Student: What is the target, and where does the binder sit?

Tutor: It is ClpS, the bacterial adapter protein of the ATP-dependent Clp protease. Our binder, a nanobody, covers a helical surface and a neighbouring loop.

Student: Here is the target: METIDNAATARLSDPRPRATGDDAERGPGRDEGVAIAPAKPKLKRPPLYRVILLNDDYTPMEFVVEVLERFFSMNRDKATQVMLAVHTQGKGVCGIYPRDIAETKAAQVNQCAKEHQHPLLCEVEPAQDDEE

And the starting nanobody: QVQLVETGGGLVQAGGSLRLSCAASGNISRILIYGWFRQAPGKQRELVAAIAKDGSTVYADSVKGRFTISRDNTKGSVYLQMNSLKPEDTAVYYCAALSENPSGKQYLYWGRGTQVTVSS

The predicted pose of the binder on its target:
């Protein structure tokens, strides 16, 4: 299994404009009222999302460990601990990221699982109780 | 189809040692990983240490260098040597086993747990 430091993998199927976050955008303007002006209204803190793996009884444990190492930069010790948490708690947290990054990582994992014909599912959930 | 029985818990002073044993019986030839988990009151059960069939081990950061997991594959026994015990190690300790049947379905088995209490 090759190292996948994100460079070879495209974004989520749901493209988000942050990849085009040009140098000029001072962070993504959510405020369409300033579409022309370079200045922005007061920034809102972007919400963070957990990337989680869900347990199933059939995905090989070694595959789960390799996914965690490859897509979440865990060493084998940490990846094994997270894999065991998935089995014992029903789910395990792989990391916390801004939405677009979290969705990209979940899509990468789900695509990898599909290519290897494993039922492993990776999901994204809000890390805090903020609304979008 | 797998039964796990823990022994060796008890009361010990901080800085002391205990050795936990877990006897596995039943269809133990299919067990891939044994583990020790612990749960303190009001806390979520957490991994302490695990050992795979090939002898490789993993430890929680909080116990590295103090605890050692080992197994005797012929007896189906798993051990946790706990040294330099701290009051924070006080918990019910559970032996666990993860097995796989011939169809590839995985099963998780738990023992009943043994209490470890570390007094300050």
């Amino acid at each position: 299994m090759e190292t996948i430091d994100n460079a070879a993998t495209a974004r989520l199927s749901d493209p988000r404009p942050r990849a085009t976050g040009d140098d000029a955008e001072r962070g993504p303007g959510r405020d369409e009222g300033v579409a022309i002006a370079p200045a922005k209204p007061k920034l809102k803190r972007p919400p963070l999302y957990r990337v989680i793996l869900l347990n199933d009884d059939y995905t090989p444990m070694e595959f789960v460990v390799e996914v965690l190492e490859r897509f979440f930069s865990m060493n084998r010790d940490k990846a094994t601990q997270v894999m065991l948490a998935v089995h014992t708690q029903g789910k395990g947290v792989c990391g916390i990221y801004p939405r677009d990054i979290a969705e990209t990582k979940a899509a990468q994992v789900n695509q990898c699982a599909k290519e290897h014909q494993h039922p492993l599912l990776c999901e994204v959930e809000p890390a805090q109780d903020d609304e979008e | 189809q797998v039964q796990l029985v823990e022994t060796g818990g008890g009361l010990v002073q901080a800085g002391g040692s205990l050795r936990l044993s877990c006897a596995a019986s039943g269809n133990i030839s299919r067990i891939l990983i044994y583990g020790w988990f612990r749960q303190a009151p009001g806390k979520q059960r957490e991994l302490v240490a695990a050992i795979a069939k090939d002898g490789s081990t993993v430890y929680a950061d909080s116990v590295k260098g103090r605890f050692t997991i080992s197994r005797d594959n012929t007896k189906g026994s798993v051990y946790l040597q706990m040294n330099s015990l701290k009051p924070e190690d006080t918990a019910v300790y559970y032996c666990a086993a993860l097995s796989e049947n011939p169809s590839g379905k995985q099963y998780l088995y738990w023992g009943r747990g043994t209490q470890v209490t570390v007094s300050s």

Tutor: We number each chain sequentially, without an antibody scheme. Every structure and binding change here is a computational prediction, not an observation.

Student: Gain, loss or no change from G104I?

Tutor: A large predicted loss. This CDR3 glycine only grazes target D57 and Y58, and the mutant has no reliable pose. Such light contacts don't explain the drop. The starting sequence remains our working design.

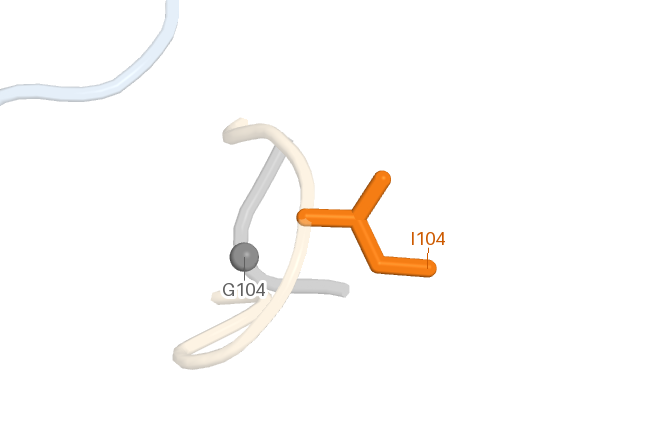
Binder substitution G104I, with old side chains gray, new ones orange and target residues, wherever drawn, blue. Only one of the repeated predictions is pictured each time, with dashes for its possible hydrogen bonds; the text follows the consensus of the predictions, so the two can differ.

Student: True or false: Q106N with L108V would boost affinity.

Tutor: True, predicted affinity rises, and both enter the working design. In CDR3, the shorter N106 keeps hydrogen bonds to the backbone of target D57 and T59 but loses one to H87. V108 rests against target H87, whereas leucine met T88, and binder E100 gains contact with target P60. Neither substitution can be credited alone.

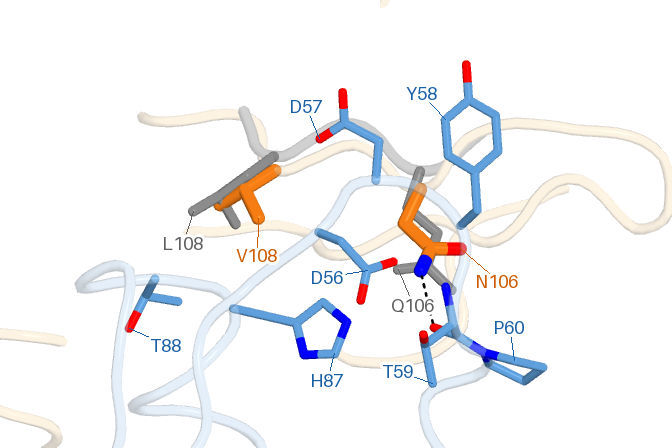
Q106N and L108V beside target D57, T59, H87 and T88.

Student: Does combining I33V, T57I, Y59S and S99R weaken or strengthen the association?

Tutor: It weakens it sharply in the model, so none is kept. Binder I33 lay against target L84, and binder Y59 hydrogen-bonded through its backbone to target Q81. The other two only brushed the target. With no dependable pose for the mutant, the cause is unclear.

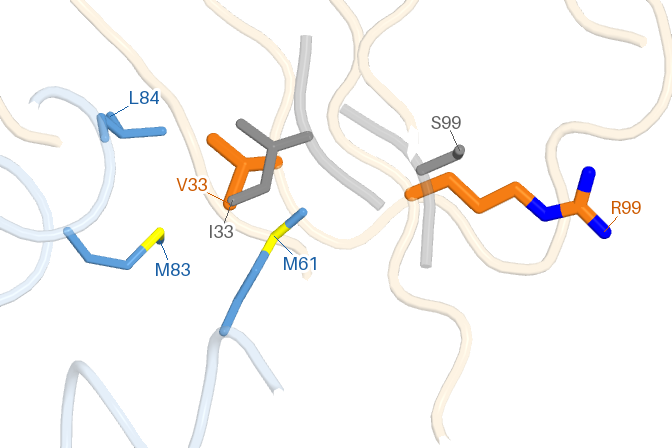
I33V and S99R with target M61, M83 and L84.

Student: How does L98F change affinity?

Tutor: It raises predicted affinity and joins the working design. This CDR3 leucine touched target M61, L84 and H87. Phenylalanine keeps those and reaches T88, while binder L32 gains contact with target M61. The larger ring probably covers this mostly nonpolar patch more fully.

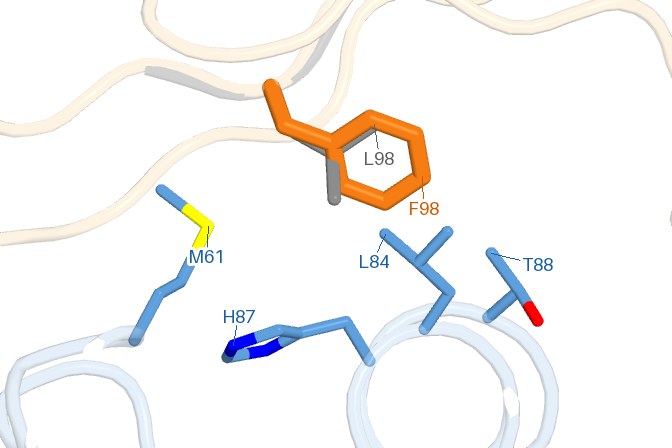
L98F with target M61, L84, H87 and T88, the old binder laid onto the new pose.

Student: L32F, I33L, A50I and S99P together: gain, loss or no change?

Tutor: A large computed loss, so we discard them. Binder L32 and I33 sat against target M61 and L84 respectively, with binder S99 and A50 at the fringes of that patch. The mutant cannot be placed with confidence. Crowding or a proline-constrained backbone might be responsible.

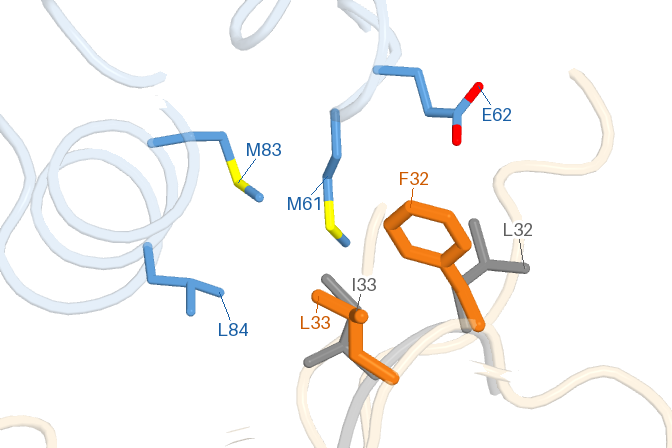
L32F and I33L near target M61, E62, M83 and L84.

Student: True or false: K53R would improve binding.

Tutor: False; predicted affinity stays about level, and lysine remains. Neither side chain at this CDR2 position makes lasting contact with the target, and both are positively charged.

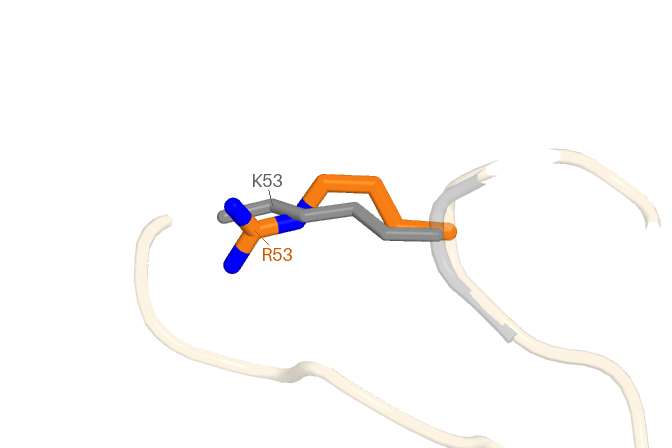
The binder's K53R substitution.

Student: Does the T57N, E100N, G104N mutant bind more weakly or more strongly?

Tutor: Far more weakly, by prediction, so the working design stands. Binder E100 lay against target P60 and M61 and hydrogen-bonded to the M61 backbone; N100 hardly reaches M61. The salt bridge from binder K64 to target D77 also disappears, while N57 and N104 merely skim the target. The lost contacts plausibly matter, but no substitution is isolated.

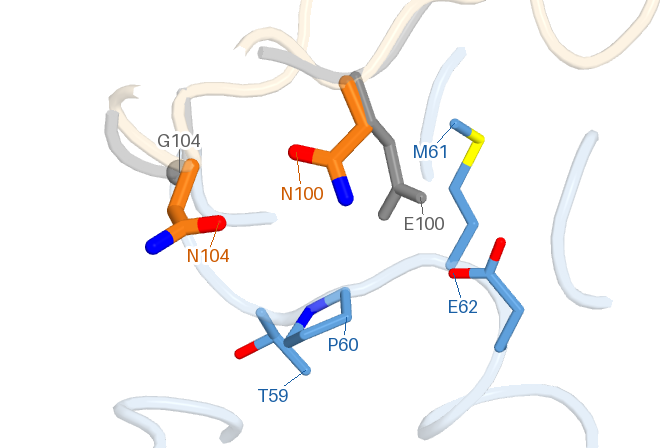
E100N and G104N with target T59, P60, M61 and E62.

Student: What does S56R do to affinity?

Tutor: It is expected to leave it about unchanged, and isn't retained. The CDR2 serine had no stable contact. Arginine leans on target R76, bringing like charges together, and binder K64 loses its salt bridge to target D77. Added packing may offset poorer electrostatics.

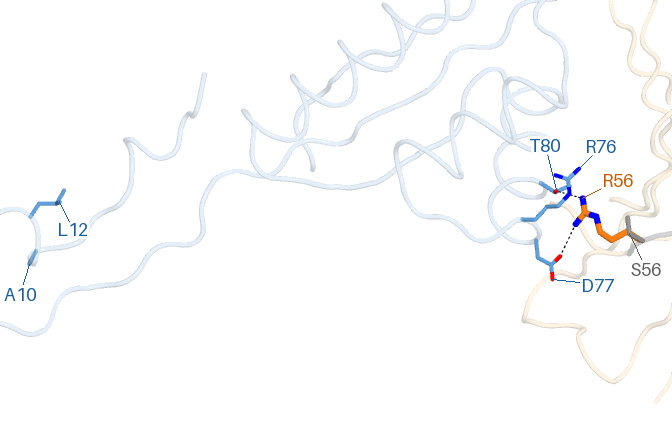
S56R with target R76, D77 and T80.

Student: Gain, loss or no change from I31V, K53R and E100R?

Tutor: A predicted gain, and all three carry forward. In CDR3, R100 still meets target P60, but hydrogen-bonds to the backbone of Y58 instead of M61. Binder N106 also gains contact with target H87. V31 and R53 make no steady contact and K53R alone was neutral, so E100R is the likeliest contributor, though that is unproven.

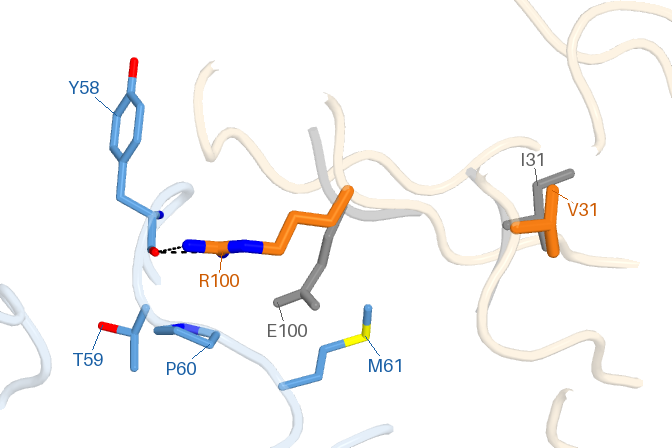
E100R and I31V with target Y58, T59, P60 and M61.

Student: True or false: L32I, R100K and K105L would raise affinity.

Tutor: False; modelled affinity falls steeply, and we keep none. The pose shifts, I32 loosens against target M61, and K100 loses the hydrogen bond to target Y58 and scarcely meets P60. L105 still contacts target D57 and Y58. Lysine may lack arginine's reach at 100, but the accompanying substitutions cloud that inference.

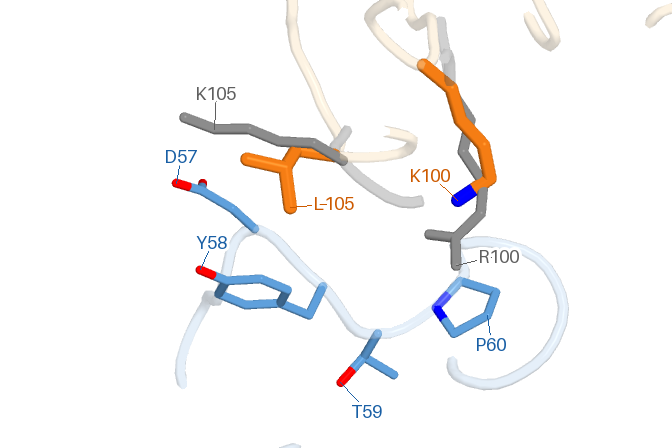
K105L and R100K with target D57, Y58, T59 and P60.

Student: Do V58L, F98T, G104A and N106F weaken or strengthen the association?

Tutor: They greatly weaken it in the prediction and are dropped. Binder V58 rested on target D77, T80 and Q81, F98 covered the nonpolar patch, and N106 hydrogen-bonded to the target loop that G104 grazed. No trustworthy pose emerges, perhaps because several anchors change together.

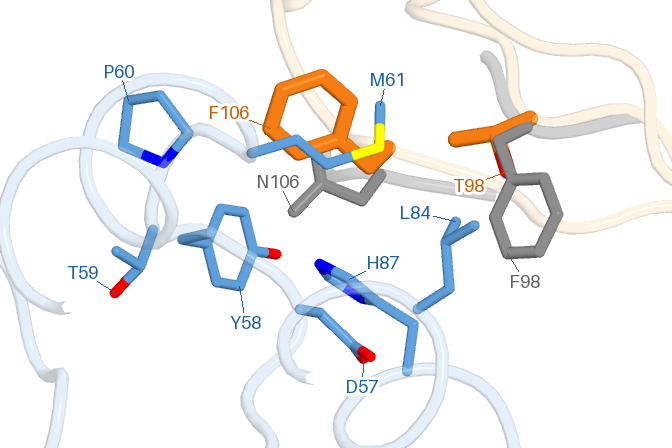
N106F and F98T laid onto the earlier pose, with target D57, T59, M61, L84 and H87.

Student: How does F98V alone change affinity?

Tutor: It lowers predicted affinity a great deal, so phenylalanine stays. Valine retains target M61 but loses L84, H87 and T88. The pose shifts, and binder V108 picks up target T88. Valine, leucine and phenylalanine together suggest that position 98 needs enough bulk to span the patch.

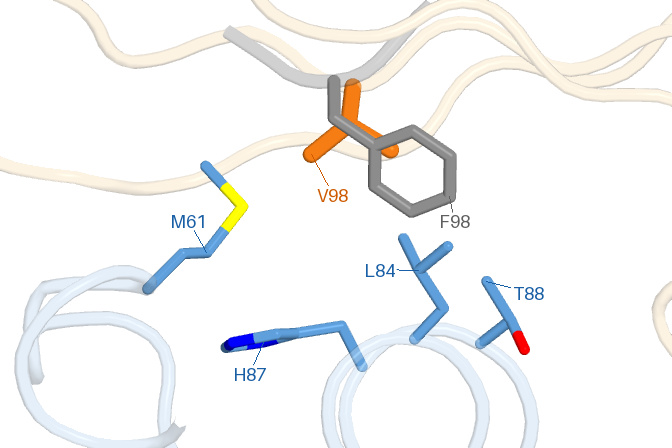
F98V with target M61, L84, H87 and T88.

Student: Is K105R a gain, a loss or neither?

Tutor: Neither, as computed, so we keep lysine. Both side chains lie against target D57 and Y58, and arginine adds a salt bridge to D57. The cost of shedding water may cancel that attraction.

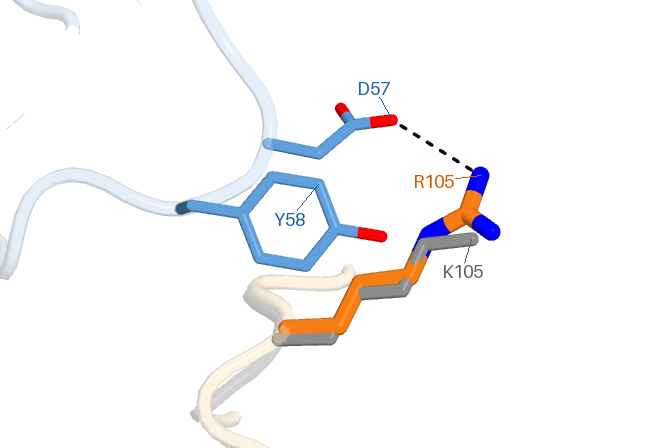
K105R beside target D57 and Y58.

Student: True or false: I28T, A52L, Y107P and V108I would boost affinity.

Tutor: True, expected affinity goes up, and all four join the working design. V108 had only a glancing contact with target H87; the larger I108 nestles against H87 and T88. L52 now brushes target T80, while positions 28 and 107 still lack steady contacts. Binder N106 trades packing against target D57 and H87 for a backbone hydrogen bond to H87, and binder I33 leaves target L84. Better filling at 108 may help, but it isn't tested separately.

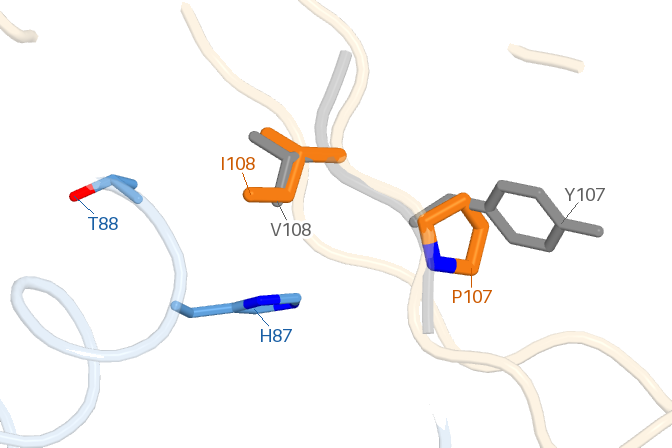
V108I and Y107P with target H87 and T88.

Student: How do S103T and G104R affect affinity?

Tutor: They are predicted to leave it much the same, and aren't adopted. Position 103 loses a faint contact with target Y58, and R104 grazes target D57 and Y58 as glycine did. So glycine appears dispensable at 104, at least in this setting.

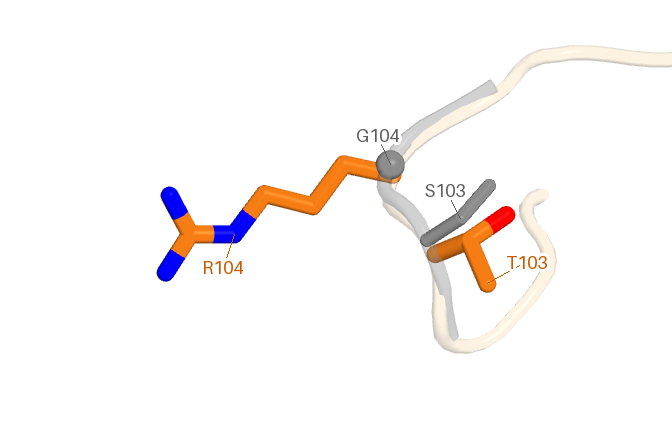
The binder's G104R and S103T substitutions.

Student: Which design comes out best overall?

Tutor: The one carrying I28T, I31V, A52L, K53R, L98F, E100R, Q106N, Y107P and L108I. It has a confidently modelled interface and is predicted to bind far better than the start.

Its sequence is: QVQLVETGGGLVQAGGSLRLSCAASGNTSRVLIYGWFRQAPGKQRELVAAILRDGSTVYADSVKGRFTISRDNTKGSVYLQMNSLKPEDTAVYYCAAFSRNPSGKNPIYWGRGTQVTVSS

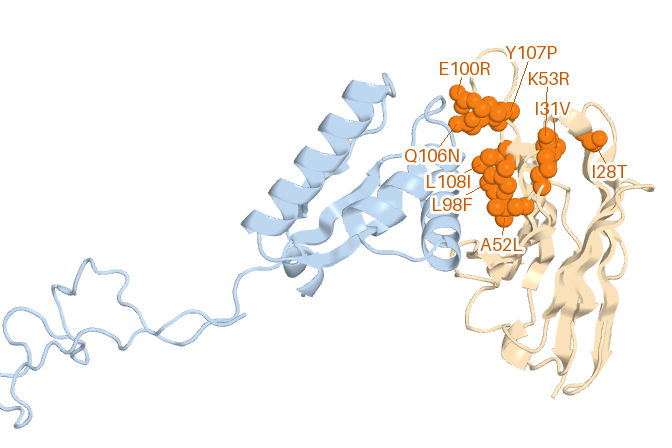
The final complex, with the target pale blue, the binder pale orange and side chains that differ from the start as orange spheres.

Student: What does this target want from a binder?

Tutor: The predictions favor a large hydrophobic side chain at binder 98, with phenylalanine spanning target M61, L84, H87 and T88. Nonpolar binder residues share that patch: L32 on M61, I108 on H87 and T88, and framework F37 and W110 on T88.

Along the target's D57 to P60 loop, they favor polar partners for the backbone, here binder R100 and N106. On the helical side, binder L47 and V58 supply packing, the binder's Y59 backbone bonds to target Q81, and binder K64 pairs with target D77.

They argue against a small residue at 98 or isoleucine at 104 and, less certainly, against combinations that disturb binder 32 and 33 or remove the hydrogen bond from 100. Arginine alone at binder 53, 56 or 105 brings no predicted benefit.